# An antibody Fv against a Nocardiaceae ester cyclase, mutant by mutant

The surface in question is a patch of strands and flanking loops on an ester cyclase from Nocardiaceae. It is rich in glycine, with hydrophobic side chains lying among polar and charged ones.

Target sequence: MPNDPKTEELVKDYVRALGSGDPEQVCSFYADNIVYEDTAVNRINYGIEDVKKFIASSVSAPGMTSVVDSCYATDEGFGIAWHRGGIHDHDLLGLPATGRFFTVPGASIARVKNGKIVRIRDFWNNLDLMKQLGVGIK

Starting Fv: VH: EVQLVQSGAEVKKPGSSVKVSCKASGGSISNILISWVRQAPGQGLEWMGAIVPAGSTTNYAQKFQGRVTITADESTSTAYMELSSLRSEDTAVYYCARLYTVRRSKGYWGQGTLVTVSS VL: NFMLTQPHSVSESPGKTVTISCTRSSGSIEDWPLQWYQQRPGSAPTTVIYEYDKRPSGVPDRFSGSIDSSSNSASLTISGLKTEDEADYYCQSADFNKELFIFGGGTKLTVL

In silico complex, binder last:
């Protein structure tokens, strides 16, 4: 099935913004009533103000990359496979820097309305990240 | 904007050691990766190693393993690079730098420290 | 470790376009993000391109970066050359598994 061109372009621009390290660029893609769930850290963020805080601490931190591996897009939303990584030389999700290089695969499923993301869920493996960073698992 | 300020130029004899400092102004170095890069006269950039101060985690280029020690003092926001058993070919400008996470700016490099090893 | 190979020097006239290559000897150029640094004589390097093709704030848009997976290389392109662009240019990547930074050998750009 071919992707919806408008939504596929939105995905390209959104993922480019994810890799910018600029939370304002990322958040410009969200509706004011956005619901953003990160399943790997058991967090649901309601509304643009809560999401801005989460994005600043997890997504737009310096030294992060985001790459789309696969994209399936309709006029109502998208599903993407991605990988994110970098050098853990900053606070990341509350973890003090380790100096380790990392890359983790993941996926996002999103609903789009009026050119804005209104719902998005991220799926990735937090244990994979912890193992790569050398953080103790008990 | 955060600046990296290095200690002054040094003249050393072969066989001795040098310790160069790199102080961050306007912020903590605890949770950032600080690299050391050298440049011999007329030559290119050569990465020596790096530290993340909070965990004292270091990596060294193989060429310098055994001669270089990179340390940090979080209370003074200062990283250090010590190179031992100096030779004349160690004459170079030594930089501290953040090589990756400063992508919104032109980067954070110290001003460089000239170390001259003369017999 | 892999090597990043750059031409030793390039030259071009003001107003023209120059491209500086950076070829990775083993593993994919896409394995780790690649940066470009500019170093003017007597100065510390500064970043002109990060993550292959992105410009830091304050870098003119006449600086652009690209990659070519088939040749396993990255390129820095400077259009509308100015005399102030005369500098040494270094590409830089990293060996992911060894957690080491790798610099290219550098390219001296002369603006005639």
């Amino acid at each position: 099935m071919p992707n919806d061109p408008k939504t596929e372009e939105l995905v390209k621009d959104y993922v480019r913004a994810l890799g910018s390290g600029d939370p304002e660029q990322v958040c410009s893609f969200y509706a004011d009533n956005i619901v953003y769930e990160d399943t790997a850290v058991n967090r649901i963020n309601y509304g643009i103000e809560d999401v801005k805080k989460f994005i600043a601490s997890s997504v737009s931190a310096p030294g992060m990359t985001s790459v789309v591996d696969s994209c399936y897009a309709t006029d109502e939303g998208f599903g993407i496979a991605w990988h994110r990584g970098g050098i853990h030389d900053h606070d990341l999700l509350g973890l003090p820097a380790t100096g380790r290089f990392f890359t983790v695969p993941g996926a996002s499923i999103a609903r789009v309305k009026n050119g804005k993301i209104v719902r998005i869920r991220d799926f990735w493996n937090n244990l994979d990240l912890m193992k790569q960073l050398g953080v103790g698992i008990k | 904007e955060v600046q990296l300020v290095q200690s002054g130029a040094e003249v050393k004899k072969p066989g001795s050691s040098v310790k160069v400092s790199c102080k961050a102004s306007g912020g903590s170095i605890s949770n950032i990766l600080i690299s050391w890069v050298r440049q011999a006269p007329g030559q290119g950039l050569e990465w020596m190693g790096a530290i993340v101060p909070a965990g004292s985690t270091t990596n060294y280029a193989q060429k310098f393993q055994g001669r270089v020690t990179i340390t940090a003092d979080e209370s003074t926001s200062t990283a250090y690079m010590e190179l031992s058993s100096l030779r004349s070919e160690d004459t170079a400008v030594y930089y501290c730098a953040r090589l990756y996470t400063v992508r919104r700016s032109k980067g954070y490099w110290g001003q460089g420290t000239l170390v001259t090893v003369s017999s | 470790n892999f090597m990043l190979t750059q031409p030793h020097s390039v030259s071009e006239s003001p107003g023209k376009t120059v491209t500086i290559s950076c070829t990775r000897s083993s593993g994919s150029i896409e394995d780790w993000p690649l940066q470009w640094y500019q170093q003017r004589p007597g100065s510390a390097p500064t970043t002109v391109i990060y993550e292959y093709d992105k410009r830091p704030s304050g870098v003119p848009d006449r600086f652009s970066g690209s990659i070519d997976s088939s040749s396993n290389s990255a390129s820095l392109t400077i259009s509308g050359l100015k005399t102030e662009d005369e500098a040494d240019y270094y590409c830089q990547s990293a060996d992911f598994n060894k957690e080491l930074f790798i610099f290219g050998g550098g390219t001296k750009l002369t603006v005639l």

The strands contribute target T65, V67, H83, G85 to H88 and G99 to T103, while the loops add A61 to M64, D89, H90, A97 and T98. Binder residues carry a VH or VL prefix and are numbered sequentially along each chain, without an antibody numbering scheme.

All structures here are computed, and every verdict on binding is a prediction drawn from the modeled interface, with nothing measured. Each mutant is built on the current lead and compared with it, beginning with the starting Fv.

## 1. VH R104E/VL E99G

VH R104E/VL E99G ranks lower than the starting Fv. It reverses a charge in CDR-H3 and removes one from CDR-L3. Neither design can be placed reliably on the target, so contacts cannot explain the drop.

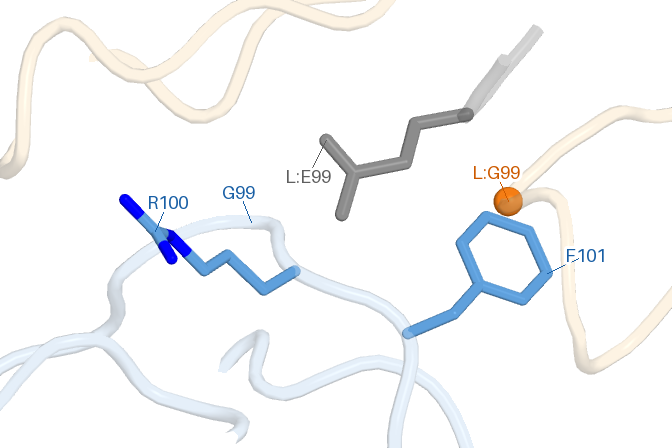
VL E99G near target G99, R100 and F101, with the old side chain in gray, the new one in orange and target residues in blue. These views use one predicted model apiece and draw its polar contacts as dashes; the text goes by what most predictions agree on, which may be fewer bonds.

## 2. VH R104Q/VL K54Q

VH R104Q/VL K54Q is predicted to be harmless, but brings no gain. Neutral glutamines replace positive side chains in CDR-H3 and CDR-L2, and the binding mode stays undefined.

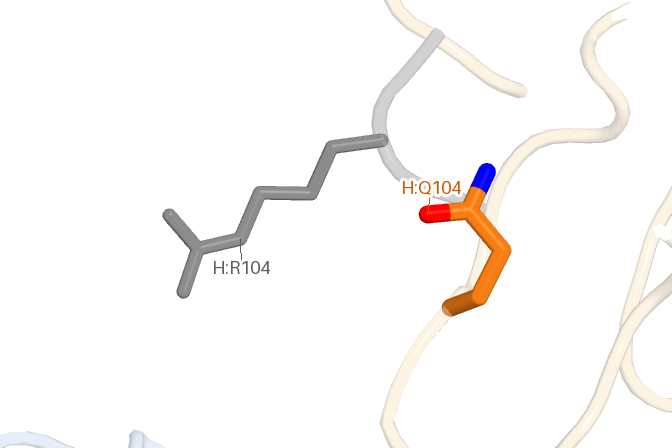
VH R104Q, with the old binder laid onto the new pose and no target residue near enough to draw.

## 3. VL D95Y

On its own, VL D95Y is predicted to impair binding. A small acid in CDR-L3 becomes a bulky aromatic, but without a trustworthy complex we cannot tell whether the cost arises at the interface or within the loop.

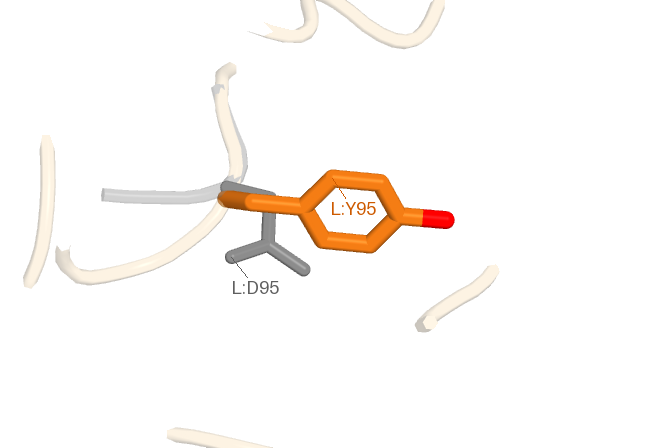
VL D95Y, with the old binder superposed on the new pose and no target residue within drawing range.

## 4. VH T101M/VL E99Q

The pair VH T101M/VL E99Q ranks lower, and the starting Fv remains the current lead. CDR-H3 trades a hydroxyl for a longer hydrophobic side chain, and CDR-L3 loses a charge. Both mutants lacking VL E99 have fared worse, which hints that the acid matters, although each has a second mutation and an uncertain placement.

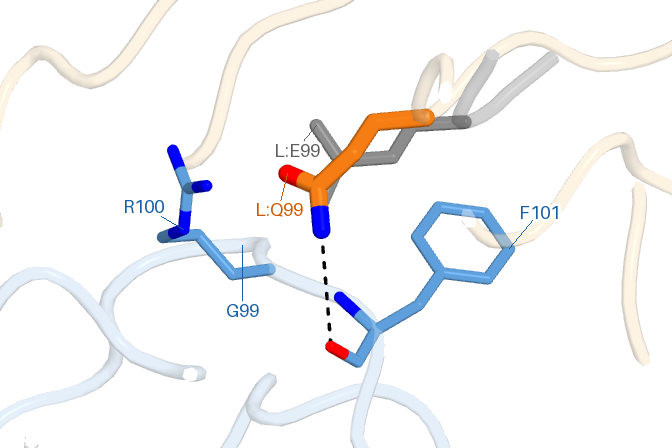
VL E99Q beside target G99, R100 and F101.

## 5. VH V52F/V102S

VH V52F/V102S ranks far higher and becomes the current lead. The Fv now takes up a well-defined position. In CDR-H2, VH F52 lies against target D89, A97, T98 and G99, while in CDR-H3, VH S102 touches target P62 and hydrogen bonds to D89.

A phenyl ring can cover small residues and backbone that valine probably cannot reach, and serine offers a carboxylate the hydroxyl that valine lacks. Either could account for the gain, and because they arrive together we cannot divide the credit.

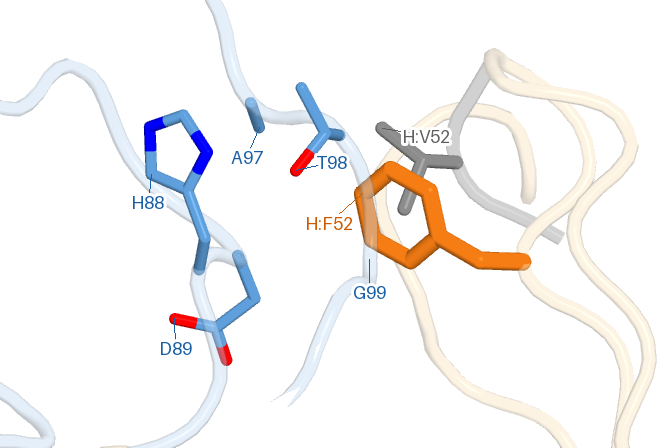
VH V52F with target H88, D89, A97, T98 and G99.

## 6. VL D95L/F101W

In CDR-L3, VL D95L/F101W is predicted to be harmful. VL D95 only grazes target F101, and leucine makes no lasting contact. VL W101 still rests on target I87 and F101, as the phenylalanine does, but the Fv shifts. The hydrogen bonds from VH S102 to target D89 and from VL D31 to target H83 disappear, as does the contact of VL F96 with target G85.

The larger indole may push the partners out of register. Losing VL D95 could also be responsible, given that mutant 3 ranks lower with only that position changed.

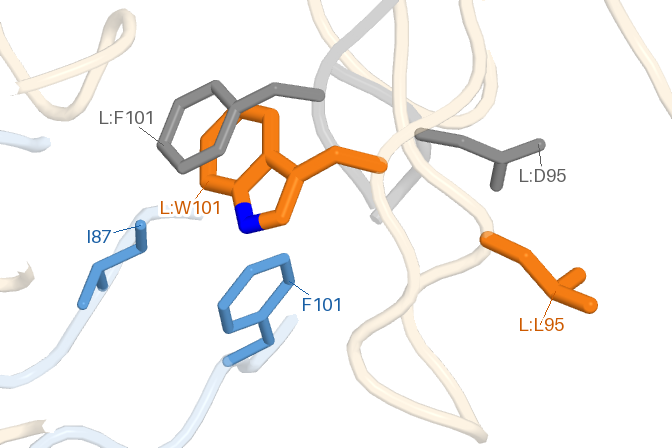
VL D95L/F101W with target I87 and F101.

## 7. VH R103P

VH R103P ranks level with the current lead and is not kept. The arginine hydrogen bonds to the backbone of target G19 and S20, whereas proline simply sits against G19, S20 and G63.

Elsewhere, the same contacts go as in mutant 6. In exchange, VH L33 meets target F101, and VL E30 gains a backbone hydrogen bond with target H83, though it also approaches the like charge of target D69. These gains and losses appear to cancel.

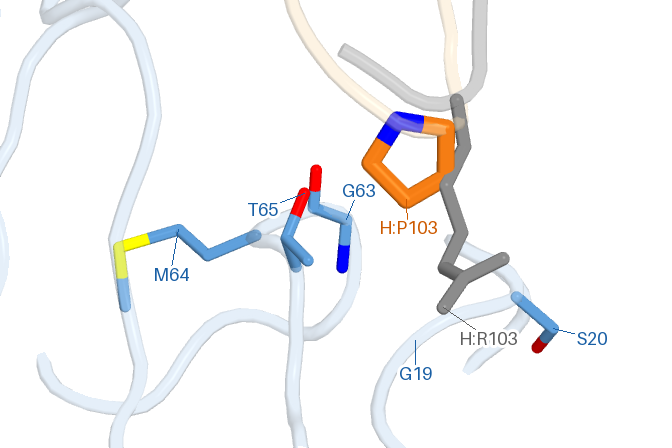
VH R103P with target G19, S20, G63, M64 and T65, the old binder laid onto the new pose.

## 8. VH F52N/T101R

With VH F52N/T101R, the design ranks far lower and no longer has a reliable position on the target. Asparagine removes the ring that covers target D89 and A97 to G99. Arginine replaces VH T101, which fits against target I87 and hydrogen bonds to D89.

Arginine might seem a natural partner for that aspartate, but it may be too long for the space. The result fits an important role for VH F52 without isolating it.

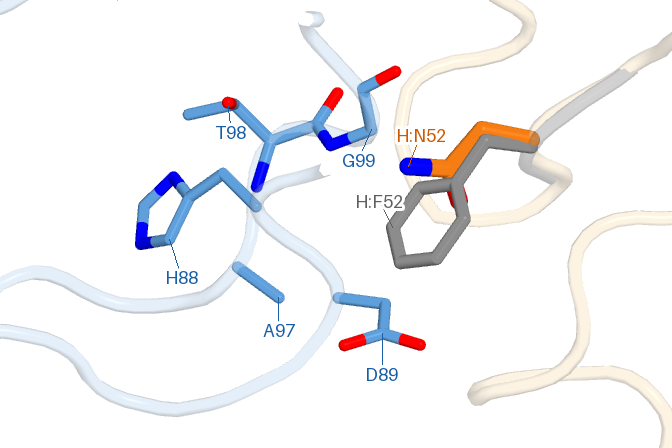
VH F52N with target H88, D89, A97, T98 and G99, the mutant laid onto the earlier design's pose.

## 9. VL D31F

The CDR-L1 mutation VL D31F is predicted to be harmless, and the current lead stands. The aspartate makes a backbone hydrogen bond with target T65 and also bonds to target H83. Phenylalanine gives these up and leans on the histidine instead, apparently a fair exchange in this setting.

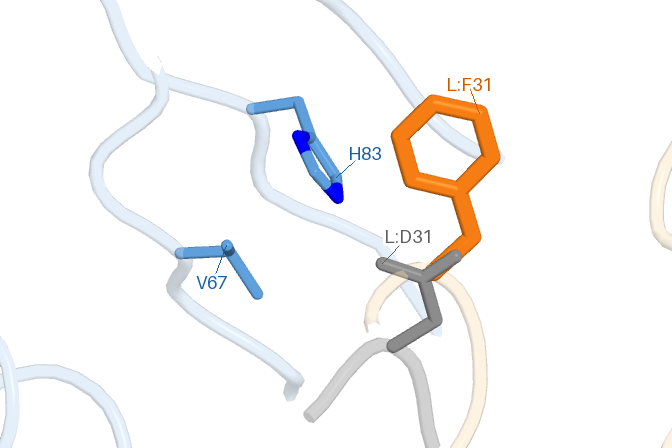
VL D31F next to target V67 and H83.

## 10. VH R103S/VL N97P

VH R103S/VL N97P is predicted to improve binding, and both mutations are carried forward. VH S103 lacks the arginine's hydrogen bonds to target G19 and S20, and only brushes S20 and G21. VL N97 has a marginal contact with target T103, and the proline has no persistent one at this stage.

The Fv shifts, letting VH R104 hydrogen bond to target H90. Meanwhile VH S102 loses its bond to target D89, VL W32 leaves target I87, and VL F96 leaves target G85. These contacts do not readily explain the gain. Proline may stiffen CDR-L3, or serine may let CDR-H3 settle more comfortably.

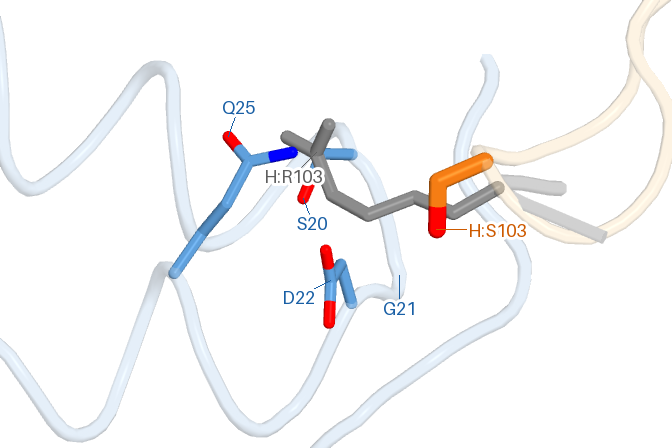
VH R103S with target S20, G21, D22 and Q25, the old binder superposed on the new pose.

## 11. VL W32S

VL W32S is predicted to be helpful and joins the current lead. For all its bulk, this CDR-L1 tryptophan now only skims target M64 and T65, and serine keeps a light touch on T65.

The more telling change is in CDR-H3. As the Fv moves, VH Y100 comes to rest on target G63 and hydrogen bonds to the backbone of G63 and I87. The benefit therefore seems indirect, with the loss of a poorly used indole allowing a tyrosine on the other chain to seat.

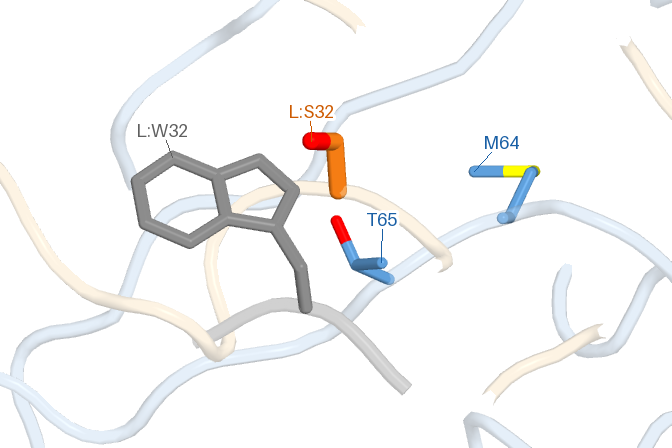
VL W32S beside target M64 and T65.

## 12. VL E30G/Y52H

The ranking is essentially unchanged by VL E30G/Y52H, which is not kept. Glycine, like glutamate, lies at the fringe of target T65 and V67. In CDR-L2, histidine loses the tyrosine's faint contact with target T65. Neither original side chain seems to contribute much.

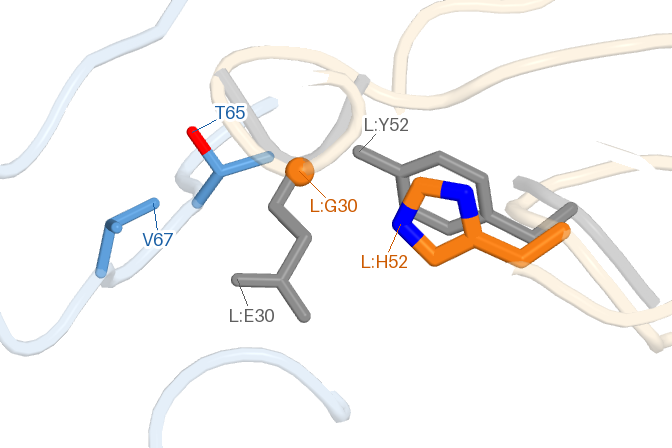
VL E30G/Y52H with target T65 and V67.

## 13. VH S103D/R104H

VH S103D/R104H ranks alongside the current lead without replacing it. VH S103 just reaches target P62, and VH R104 lies against target P62 and H90, but neither replacement holds a contact. This stretch of CDR-H3 apparently matters less than the arginine's packing would suggest.

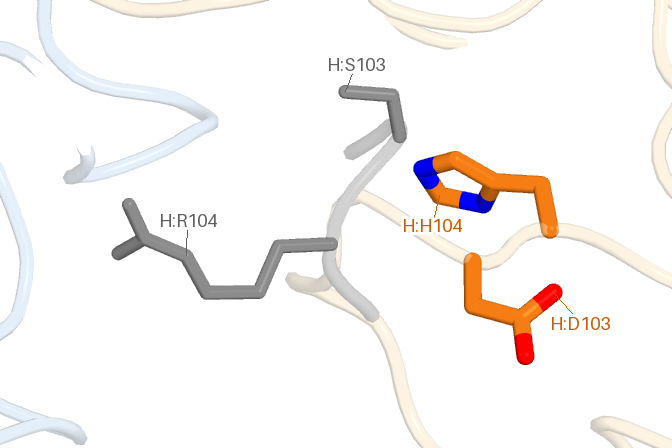
VH S103D/R104H, with the old binder laid onto the new pose and no target residue close enough to show.

## 14. VL D31F

Made on the current lead, VL D31F is predicted to impair binding. As in mutant 9, the ring contacts target H83 at the expense of the hydrogen bonds to T65 and H83. Here, however, the aspartate already packs against the histidine, so the ring may add little. VH Y100 also loses its bond to the backbone of target I87, which the earlier lead did not have to lose. That plausibly explains why one mutation has different outcomes in the two backgrounds.

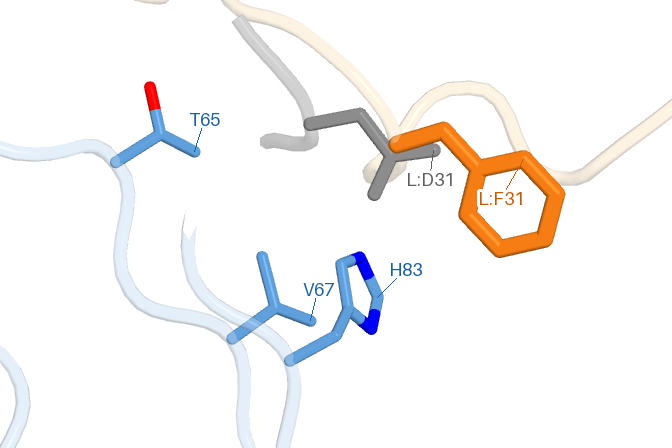
VL D31F with target T65, V67 and H83.

## 15. VH R104Q/VL E99Y

VH R104Q/VL E99Y ranks lower. VL E99 forms a salt bridge with target R100 and hydrogen bonds to the backbone of target F101. Tyrosine still lies against both but loses those polar interactions, bonding to the backbone of target Q132 instead. VH Q104 leaves target P62 and H90 and only grazes D89.

VH T101 and VH S102 regain bonds to target D89, and VH T101 meets target I87, but VH L33 and VH Y100 lose their hold on I87. Since mutant 13 tolerates losing VH R104, the missing glutamate is the likelier cause.

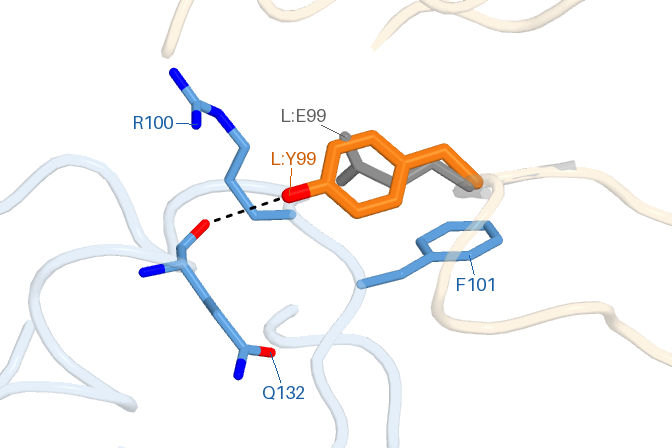
VL E99Y with target R100, F101 and Q132.

## 16. VH S102W/VL E30W

Together, VH S102W/VL E30W are predicted to be harmful. VL W30 stays as peripheral to target T65 and V67 as the glutamate. VH W102 exchanges the serine's contact with target P62 for a spread across G63, M64 and T65.

VH Y100 loses its packing on target G63 and its bonds to the G63 and I87 backbone, and new bonds from VH T101 and VH S103 to target D89 evidently do not compensate. Probably VH W102 competes with the tyrosine for the same loop, though it is not tested alone.

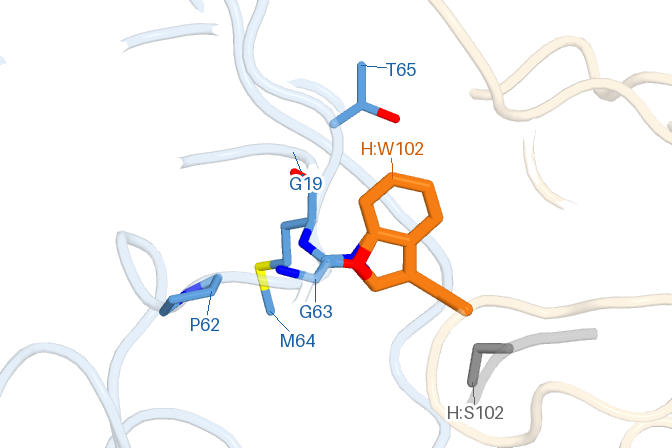
VH S102W with target G19, P62, G63, M64 and T65.

## 17. VH R104P

VH R104P is predicted to be harmless, and the current lead stays. Proline gives up the arginine's contacts with target P62 and H90 and makes no stable ones of its own. As a single mutation, it is the clearest sign that this arginine is dispensable here, and it strengthens the case against VL E99Y in mutant 15.

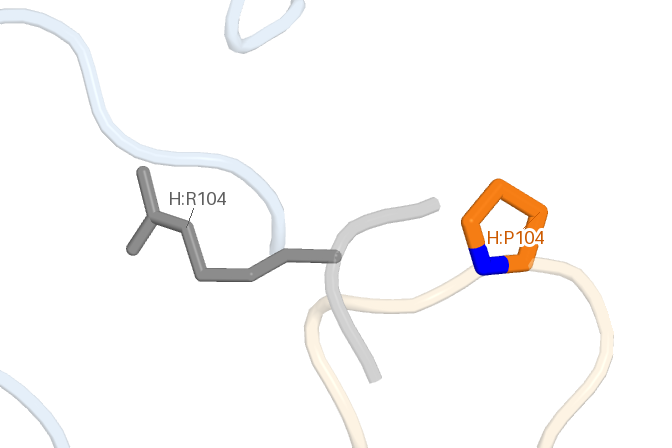
VH R104P, with the old binder superposed on the new pose and no target residue near enough to draw.

## What this target wants from a binder

The best design overall is mutant 11, which carries VH V52F/V102S/R103S and VL W32S/N97P. It ranks far higher than the starting Fv, and its interface is predicted with confidence.

Final Fv: VH: EVQLVQSGAEVKKPGSSVKVSCKASGGSISNILISWVRQAPGQGLEWMGAIFPAGSTTNYAQKFQGRVTITADESTSTAYMELSSLRSEDTAVYYCARLYTSSRSKGYWGQGTLVTVSS VL: NFMLTQPHSVSESPGKTVTISCTRSSGSIEDSPLQWYQQRPGSAPTTVIYEYDKRPSGVPDRFSGSIDSSSNSASLTISGLKTEDEADYYCQSADFPKELFIFGGGTKLTVL

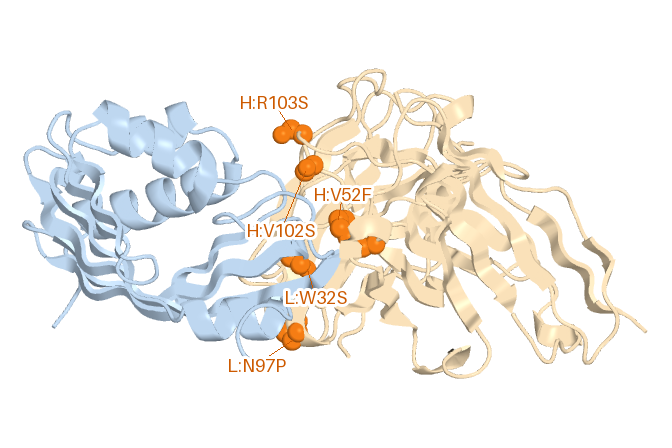
The whole final complex, with the target in pale blue, the binder in pale orange and side chains that differ from the start as orange spheres.

The predictions favor hydrophobic cover over target I87 and F101, supplied here by VH L33, VL F96 and VL F101. They also favor aromatics against the small residues on either side: phenylalanine at VH 52, over target A97 to G99, and tyrosine at VH 100, which can both pack and hydrogen bond to the backbone at target G63 and I87.

Around that center, the preferred polar partners are glutamate at VL 99, facing target R100, and aspartate at VL 31, facing target H83. VH T57 and VL E51 add hydrogen bonds to the backbone of target T98 and G63, respectively, although neither is probed by mutation.

A small serine is favored at VL 32. Serines at VH 102 and VH 103 and proline at VL 97, which ends up against target T103, also accompany gains, but like VH F52 they enter only in double mutants. VH 104, VL 30 and VL 52 look comparatively permissive.

The models argue against adding bulk that unseats VH Y100, replacing the acids at VL 31 and VL 99 with aromatics and, more tentatively, disturbing VL D95 or enlarging VL F101. On this surface, a larger side chain can gain contacts of its own and still weaken predicted binding, apparently by displacing its neighbors.